Substitutions in a minibinder against a DUF4258 domain-containing protein

Target, a DUF4258 domain-containing protein: MTSDKILEQVREAAAKRLLFLPHTIGQMSRGDRMMTTTEIETVVMTGELIESYPEDVRGQSCLILGFGENSRPIHVVCAPKDEYLAIITAYLPDPSKWSSNFRRRR

Starting binder, 82 residues: QPTLDEIFSDPKLLKEWAKKNFPKLKPVPYPDFLLDANPKIEFFELEKDEETGESYYALRDPKGTIYVFKQKGDENYLLGKI

Here is the predicted structure of the unmutated complex.
């Protein structure tokens, strides 16, 4: 049972379909962020697993780090399901709460 | 005859559907989950399946990319993009 297994599940689920919770679409769409659906797709398909949450009440979930336009860092919390990847939240990591490479909590 | 899910999920079918149907659409006011969205994002109502109650909608982002979703209750499934 390794972190690599959940990342494989994330890739497989994302290849089928992405499901966005309403809160997530709202957060992505805010004017000061405007993360695109294409950026979210790129992060979950090619990004790096940085935390996993096997005991999440919503089922297994994890935090993926990737980079969007202009190399901006993007964090996506997602949960792989049989037929889709659930996009639980997405945000630009706060440098006061994350290390300079955004892989570790301060 | 393909279903709406099949049309919107297949890039070739979606492209054909959009050429025929999308020019006739106009953006409509945001639903509640988009209340704080950047006004440059446009929201479009597409089809509704009267038997299942599932709705289809599209968002056009500020760069002009169009994303097609199926809404099933509070779940928003990304089907494709144009």
């Amino acid at each position: 049972m390794t972190s690599d297994k959940i990342l494989e599940q994330v890739r497989e689920a994302a290849a089928k379909r992405l499901l966005f919770l309403p809160h997530t679409i709202g957060q992505m769409s805010r004017g000061d962020r405007m993360m695109t659906t294409t950026e979210i797709e790129t992060v979950v398909m090619t990004g790096e697993l940085i935390e996993s949450y096997p005991e999440d009440v919503r089922g297994q979930s994890c935090l993926i780090l990737g980079f969007g336009e202009n190399s901006r860092p993007i964090h996506v919390v997602c949960a792989p399901k049989d037929e889709y990847l659930a996009i639980i939240t997405a945000y630009l990591p706060d440098p006061s709460k994350w290390s300079s490479n955004f892989r570790r909590r301060r | 005859q393909p279903t709406l899910d099949e049309i919107f999920s297949d890039p070739k079918l979606l492209k054909e559907w959009a050429k025929k149907n999308f020019p006739k659409l106009k953006p409509v006011p945001y639903p509640d989950f988009l209340l704080d969205a950047n006004p440059k994002i446009e929201f479009f109502e597409l089809e509704k399946d009267e038997e299942t109650g599932e709705s289809y909608y599209a968002l056009r982002d500020p760069k002009g990319t169009i994303y097609v979703f199926k809404q099933k209750g509070d779940e928003n499934y990304l089907l494709g993009k144009i």

All structures and changes in binding described here are predictions, not measurements.

(1) The binder variant D36Y/P62Y/Y67T/L78W is computed to be strongly unfavorable relative to the starting design, which remains the incumbent. In the starting binder, P62 rests on target M34, Y67 meets target T37 and hydrogen-bonds to T38, and D36 only grazes target R30. Binder L78 pairs its backbone with target L18 and lies against L18, T37 and E41. The variant cannot be placed reliably on the target, and no single substitution can be blamed.

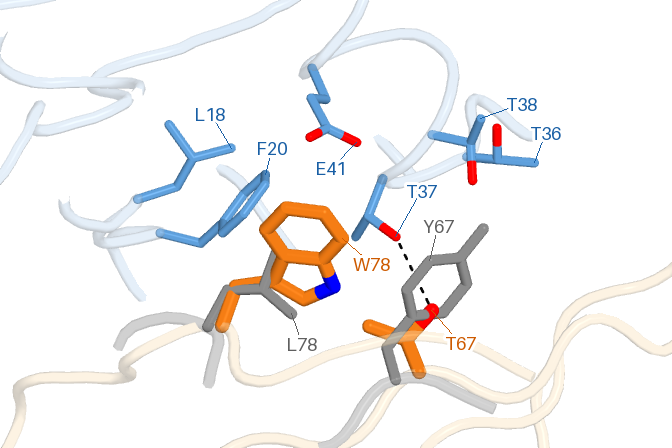
Binder L78W and Y67T near target L18, F20, T37, T38 and E41, with old side chains in gray, new ones in orange and target residues in blue. Each close-up shows one of several predicted models, with close polar atoms joined by dashes; the text goes by what most predictions agree on, which may be fewer bonds.

(2) K63R/K70E/D74A/N76R is also computed to be strongly unfavorable. In the incumbent, K63 forms a salt bridge with target E69, D74 touches target P22, and K70 has no stable partner. Binder N76 hydrogen-bonds to the backbone of target F20 and sits against F20 and I25. A long, charged arginine may fit poorly there, but with four substitutions and no dependable model of the complex, the cause is unresolved.

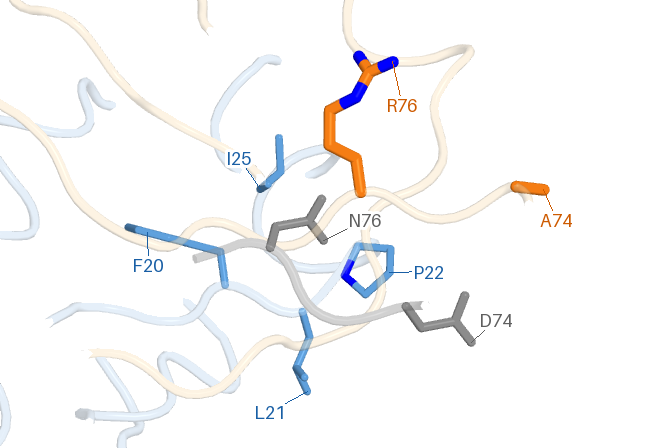
Binder N76R and D74A, superimposed on the earlier design's pose, beside target F20, L21, P22 and I25.

(3) L78F is computed to be favorable and becomes the incumbent. On binder strand 4, phenylalanine keeps the backbone pairing with target L18 and the contacts with T37 and E41, shifts its packing from L18 to F20, and adds a backbone hydrogen bond to R17. Elsewhere, binder A37 reaches target S29, while binder S9 and K81 lose their links to target R17 and E41, respectively. Contact with the ring of target F20 may account for the gain.

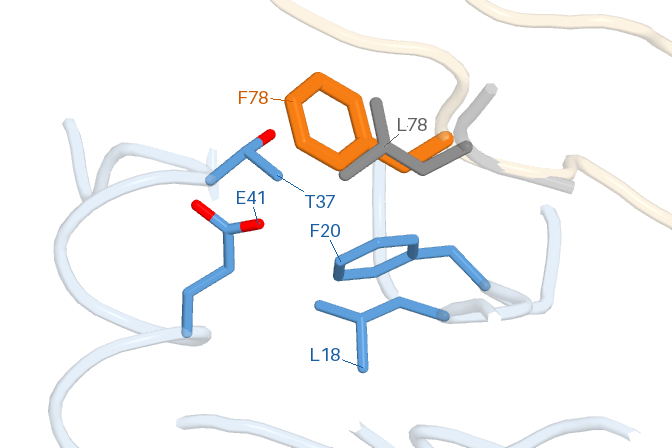
Binder L78F among target L18, F20, T37 and E41.

(4) P62A, in a binder loop, is computed to be unfavorable and is not kept. Proline lies against target M34, whereas alanine makes no lasting contact. Binder N38 also loses M34, and binder F78 loses its contacts with target R17 and E41. The proline ring probably offers the methionine a nonpolar surface while restraining the loop.

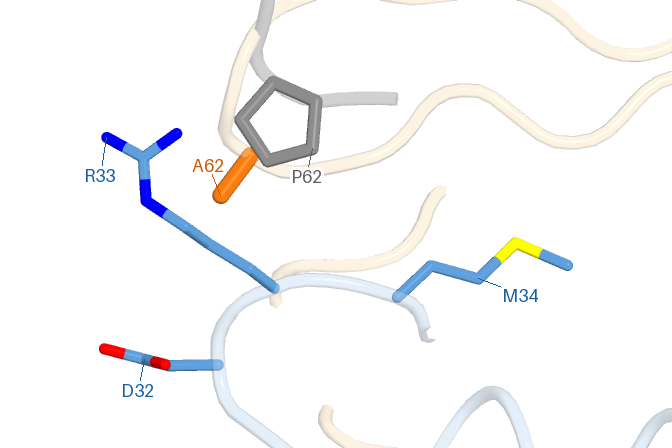
Binder P62A with target D32, R33 and M34.

(5) Together, T3S/A37K/P62S/F78L are computed to be highly unfavorable, and no bound arrangement is predicted with confidence. Binder T3 has no regular target contact, but the other three sites do: A37 with target S29, P62 with target M34, and F78 with target F20, T37 and E41. Losing the proline may contribute, as variant 4 suggests, although the effects cannot be separated.

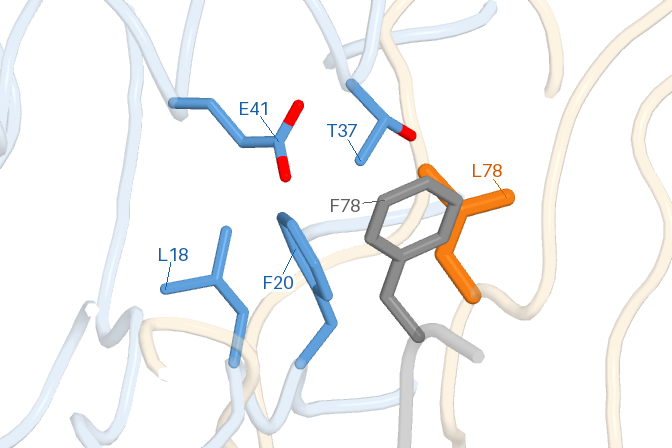
Binder F78L, overlaid on the earlier design's pose, with target L18, F20, T37 and E41.

(6) Y77F is computed to be favorable and is carried forward alongside F78. With or without the hydroxyl, this strand 4 ring lies against target R17, L19 and Y84. The contacts change around it: target R17 gains a salt bridge from binder D5 and a hydrogen bond from binder S9, while losing its bond to the F78 backbone. Binder N38 trades packing against target G31 for a hydrogen bond to its backbone. The hydroxyl appears dispensable, and its removal may let the binder settle differently around R17.

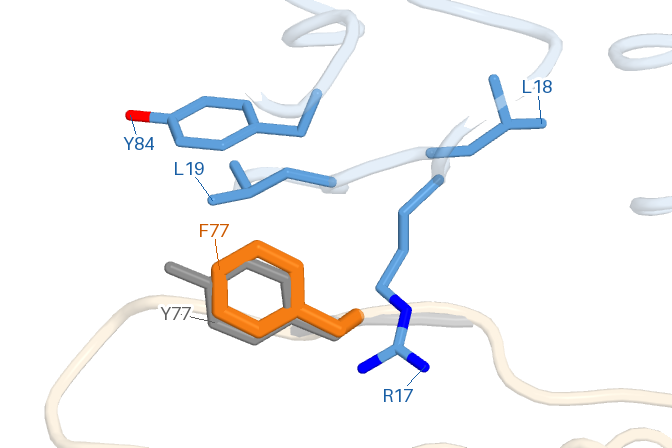
Binder Y77F beside target R17, L18, L19 and Y84.

(7) The loop substitution L35V is computed to be strongly unfavorable. Binder L35 has no persistent contact with the target, and the variant yields no trustworthy complex, so contacts do not explain the result. One possibility is that valine, which branches next to the backbone, distorts the loop carrying binder F33 and N38.

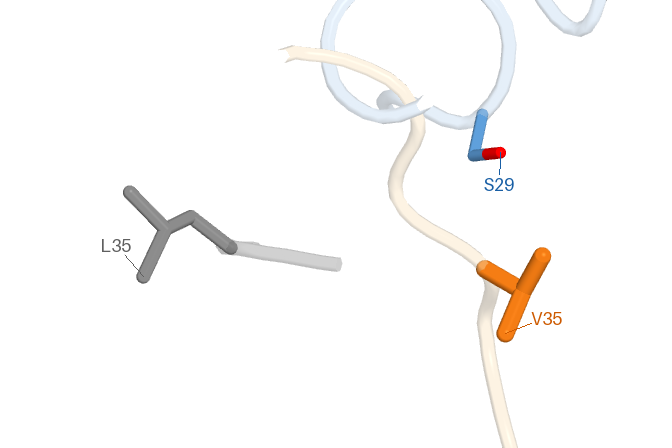
Binder L35V, placed on the earlier design's pose, near target S29.

(8) On its own, F78L is computed to be strongly unfavorable, so the incumbent keeps phenylalanine. Binder F78 pairs with the backbone of target L18 and covers F20, T37 and E41, whereas the leucine variant has no well-defined position on the target. This agrees with variant 3 and suggests that, with the present neighboring residues, the larger ring helps seat strand 4.

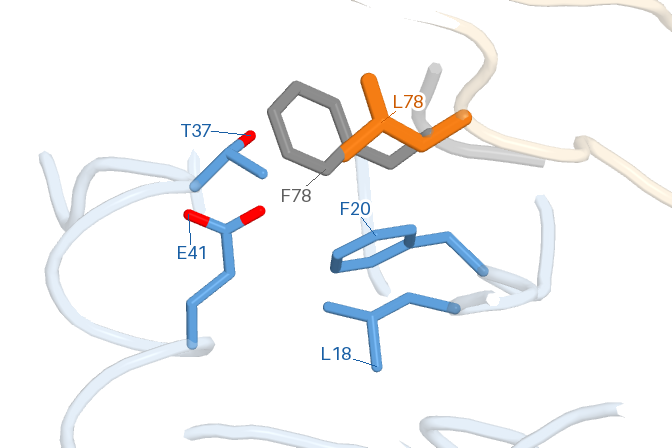
Binder F78L with target L18, F20, T37 and E41.

(9) F33D is computed to be very unfavorable. The binder's F33 ring extends from a loop onto P22 and I25 in a target helix, and with aspartate the binding mode becomes uncertain. The likely reason is that a short carboxylate cannot cover this nonpolar patch and is costly to remove from water.

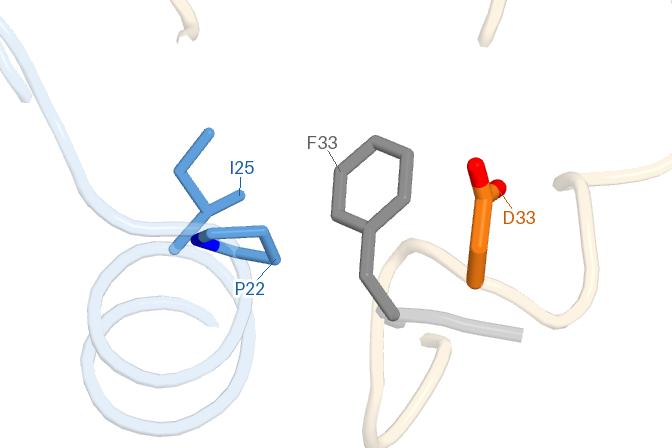
Binder F33D next to target P22 and I25.

(10) On strand 4, E75L is computed to be strongly unfavorable. Binder E75 lies against target L19, and no reliable complex emerges for its replacement. Although leucine might seem a natural partner for another leucine, the result suggests that charge or polarity matters more here than added hydrophobic surface.

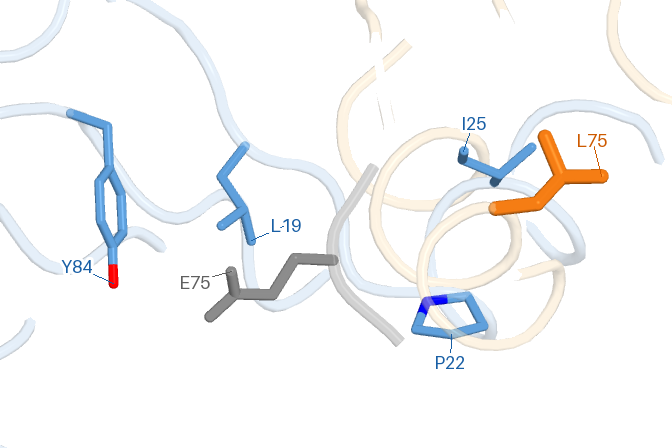
Binder E75L, superimposed on the earlier design's pose, with target L19, P22, I25 and Y84.

(11) The effect of N38F is computed to be highly unfavorable. Binder N38 ties its loop to the target through backbone pairing with S29, a hydrogen bond to the G31 backbone and contact with M34. The variant's placement is uncertain. Phenylalanine has no side-chain amide for hydrogen bonding and may be too bulky for such a close approach between backbones.

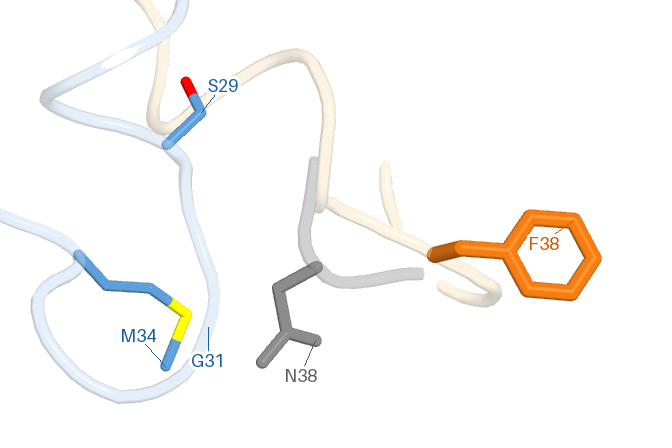
Binder N38F, overlaid on the earlier design's pose, near target S29, G31 and M34.

(12) Y67H/F69S/N76I/F78V is computed to be strongly unfavorable. Strand 4 stays paired with target L18 and F20, but the surrounding contacts thin out. Binder H67 only skims target T37 and T38, and S69 gives up the contacts that F69 makes with target F20 and I25. Binder I76 loses asparagine's additional hydrogen bond and shifts its packing from target F20 to P22, while V78 no longer reaches target E41. Binder S9 and D74 also lose their partners. Backbone pairing alone therefore seems insufficient.

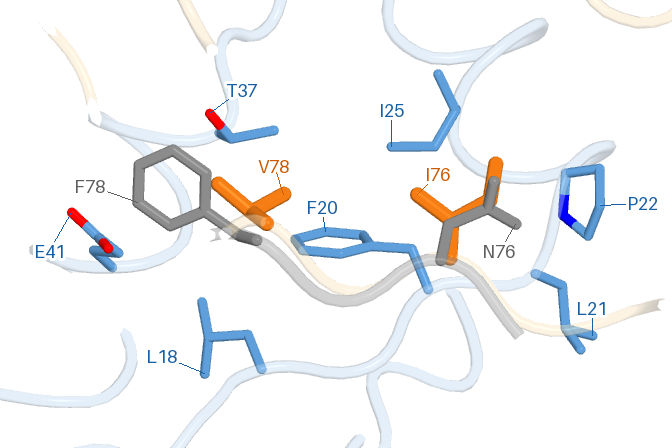
Binder N76I and F78V along target L18, F20, P22, I25, T37 and E41.

(13) S9E/Y67E/E75D/F78L is computed to be favorable, and all four substitutions enter the incumbent. Binder E9 forms a salt bridge with target R17 in place of serine's hydrogen bond, and E67 both touches and hydrogen-bonds to target T37. Binder D75 retains target L19, and L78 retains target L18, F20 and T37 but not E41. Binder K81 gains a hydrogen bond to target T37 and a salt bridge with E41, while F77 leaves target R17 and N38 returns to packing against target G31. Since F78L alone is costly in variant 8, the new polar contacts plausibly compensate for it, though no one substitution can be credited.

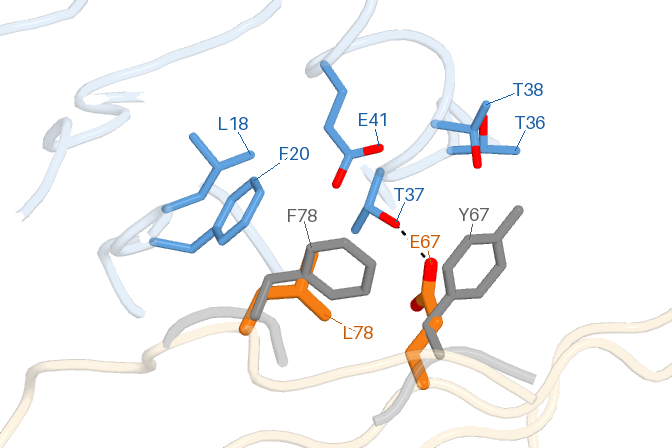
Binder F78L and Y67E near target L18, F20, T37, T38 and E41.

(14) F77I is computed to be very unfavorable. Binder F77 lies against target L19 and Y84, whereas isoleucine touches R17 and L19 and misses Y84. The salt bridge from binder D5 to target R17 disappears, as does the contact between binder F33 and target P22. Both tyrosine and phenylalanine reach target Y84 from this position, which suggests that the length and flat face of an aromatic ring matter.

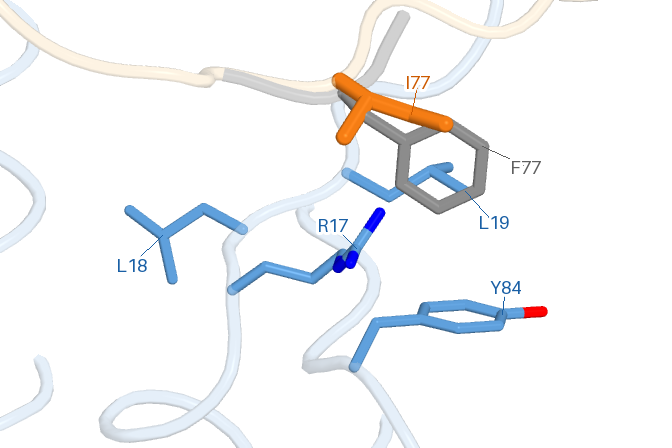
Binder F77I beside target R17, L18, L19 and Y84.

(15) For D75V, the change is computed to be strongly unfavorable. Valine preserves the contact with target L19, and the only contact lost is between neighboring binder D74 and target P22, which hardly explains so large an effect. As in variant 10, a nonpolar residue fares much worse than an acidic one, perhaps because a carboxylate suits the entry into strand 4.

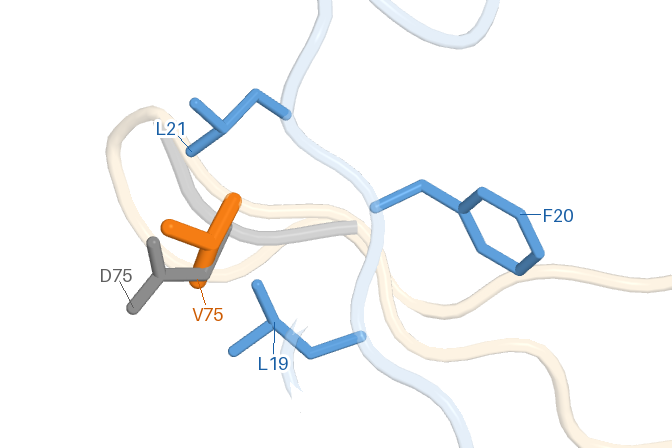
Binder D75V with target L19, F20 and L21.

(16) The loop substitution L35K is computed to be favorable and joins the incumbent. Neither leucine nor lysine holds a stable contact with the target, although nearby binder A37 now rests on target S29. The benefit is presumably indirect. Flexible, readily hydrated lysine may allow a loop shape that the branched valine of variant 7 does not.

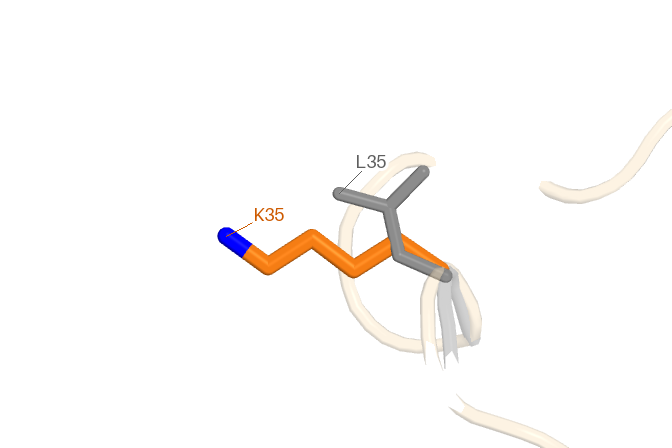
Binder L35K, with no target residue near enough to be shown.

(17) N76F is computed to be roughly neutral, and the incumbent keeps asparagine. Phenylalanine preserves the backbone pairing with target F20 and the contact with I25, but exchanges the additional hydrogen bond and packing at F20 for contact with P22. Binder F77 regains target R17, while binder D74 and K81 lose packing against target P22 and T37, respectively. The new nonpolar contact may approximately offset the losses.

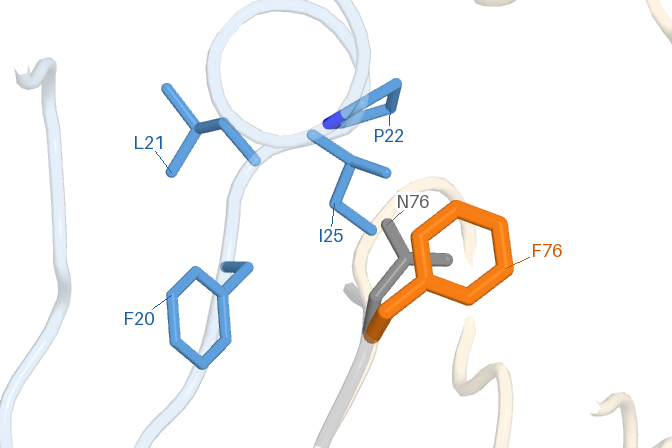
Binder N76F near target F20, L21, P22 and I25.

(18) L34F is computed to be unfavorable and is not retained. Binder L34 only brushes target I25 and S29, whereas phenylalanine settles against both, and binder K81 loses its packing against target T37. The added contact does not translate into better predicted binding, possibly because accommodating the ring strains the loop or shifts the binder.

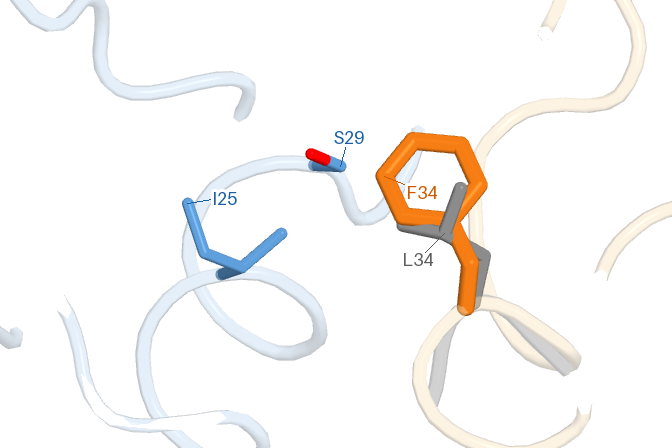
Binder L34F beside target I25 and S29.

The best design is variant 16, which differs from the start by S9E/L35K/Y67E/E75D/Y77F, with position 78 back at leucine. It is computed to be far more favorable than the starting design, and its interface is predicted with confidence.

Final binder: QPTLDEIFEDPKLLKEWAKKNFPKLKPVPYPDFLKDANPKIEFFELEKDEETGESYYALRDPKGTIEVFKQKGDDNFLLGKI

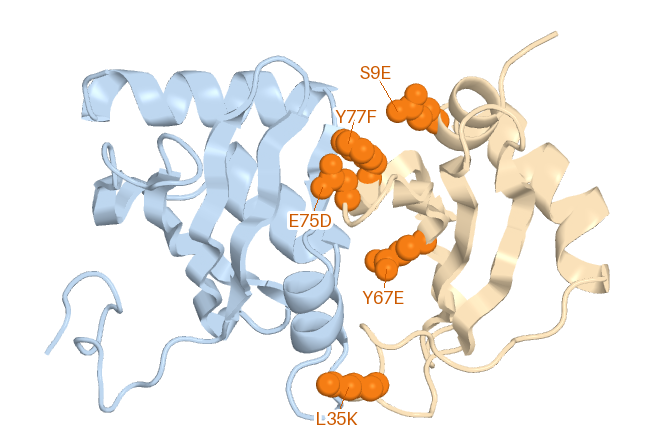
The whole final complex, with the target in pale blue, the binder in pale orange and side chains that differ from the start as orange spheres.

The predictions favor a binder whose strand 4 pairs with the backbones of target F20 and L18 through positions 76 and 78. Along this strand, they favor an acidic residue at 75 and phenylalanine at 77, against target L19 and Y84. Position 76 accepts asparagine or phenylalanine. Position 78 suits a hydrophobic side chain that reaches target F20 and T37: phenylalanine is preferred in single substitutions, while leucine serves in the company of binder E9, E67 and D75.

Around the strand, the favored design places binder F33 and F69 on the nonpolar surface of target F20, P22 and I25, binder N38 against target S29 and G31, and binder P62 on target M34. Its charged residues complement the target, with D5 and E9 facing target R17, K63 facing target E69, K81 facing target E41, and E67 hydrogen-bonding to target T37, although none of these is tested alone. Lysine is favored at binder position 35 despite having no steady partner. The predictions argue against valine at 35, aliphatic replacements at 75 or 77, aspartate at 33, bulky rings at 34 or 38, and removal of the proline at 62.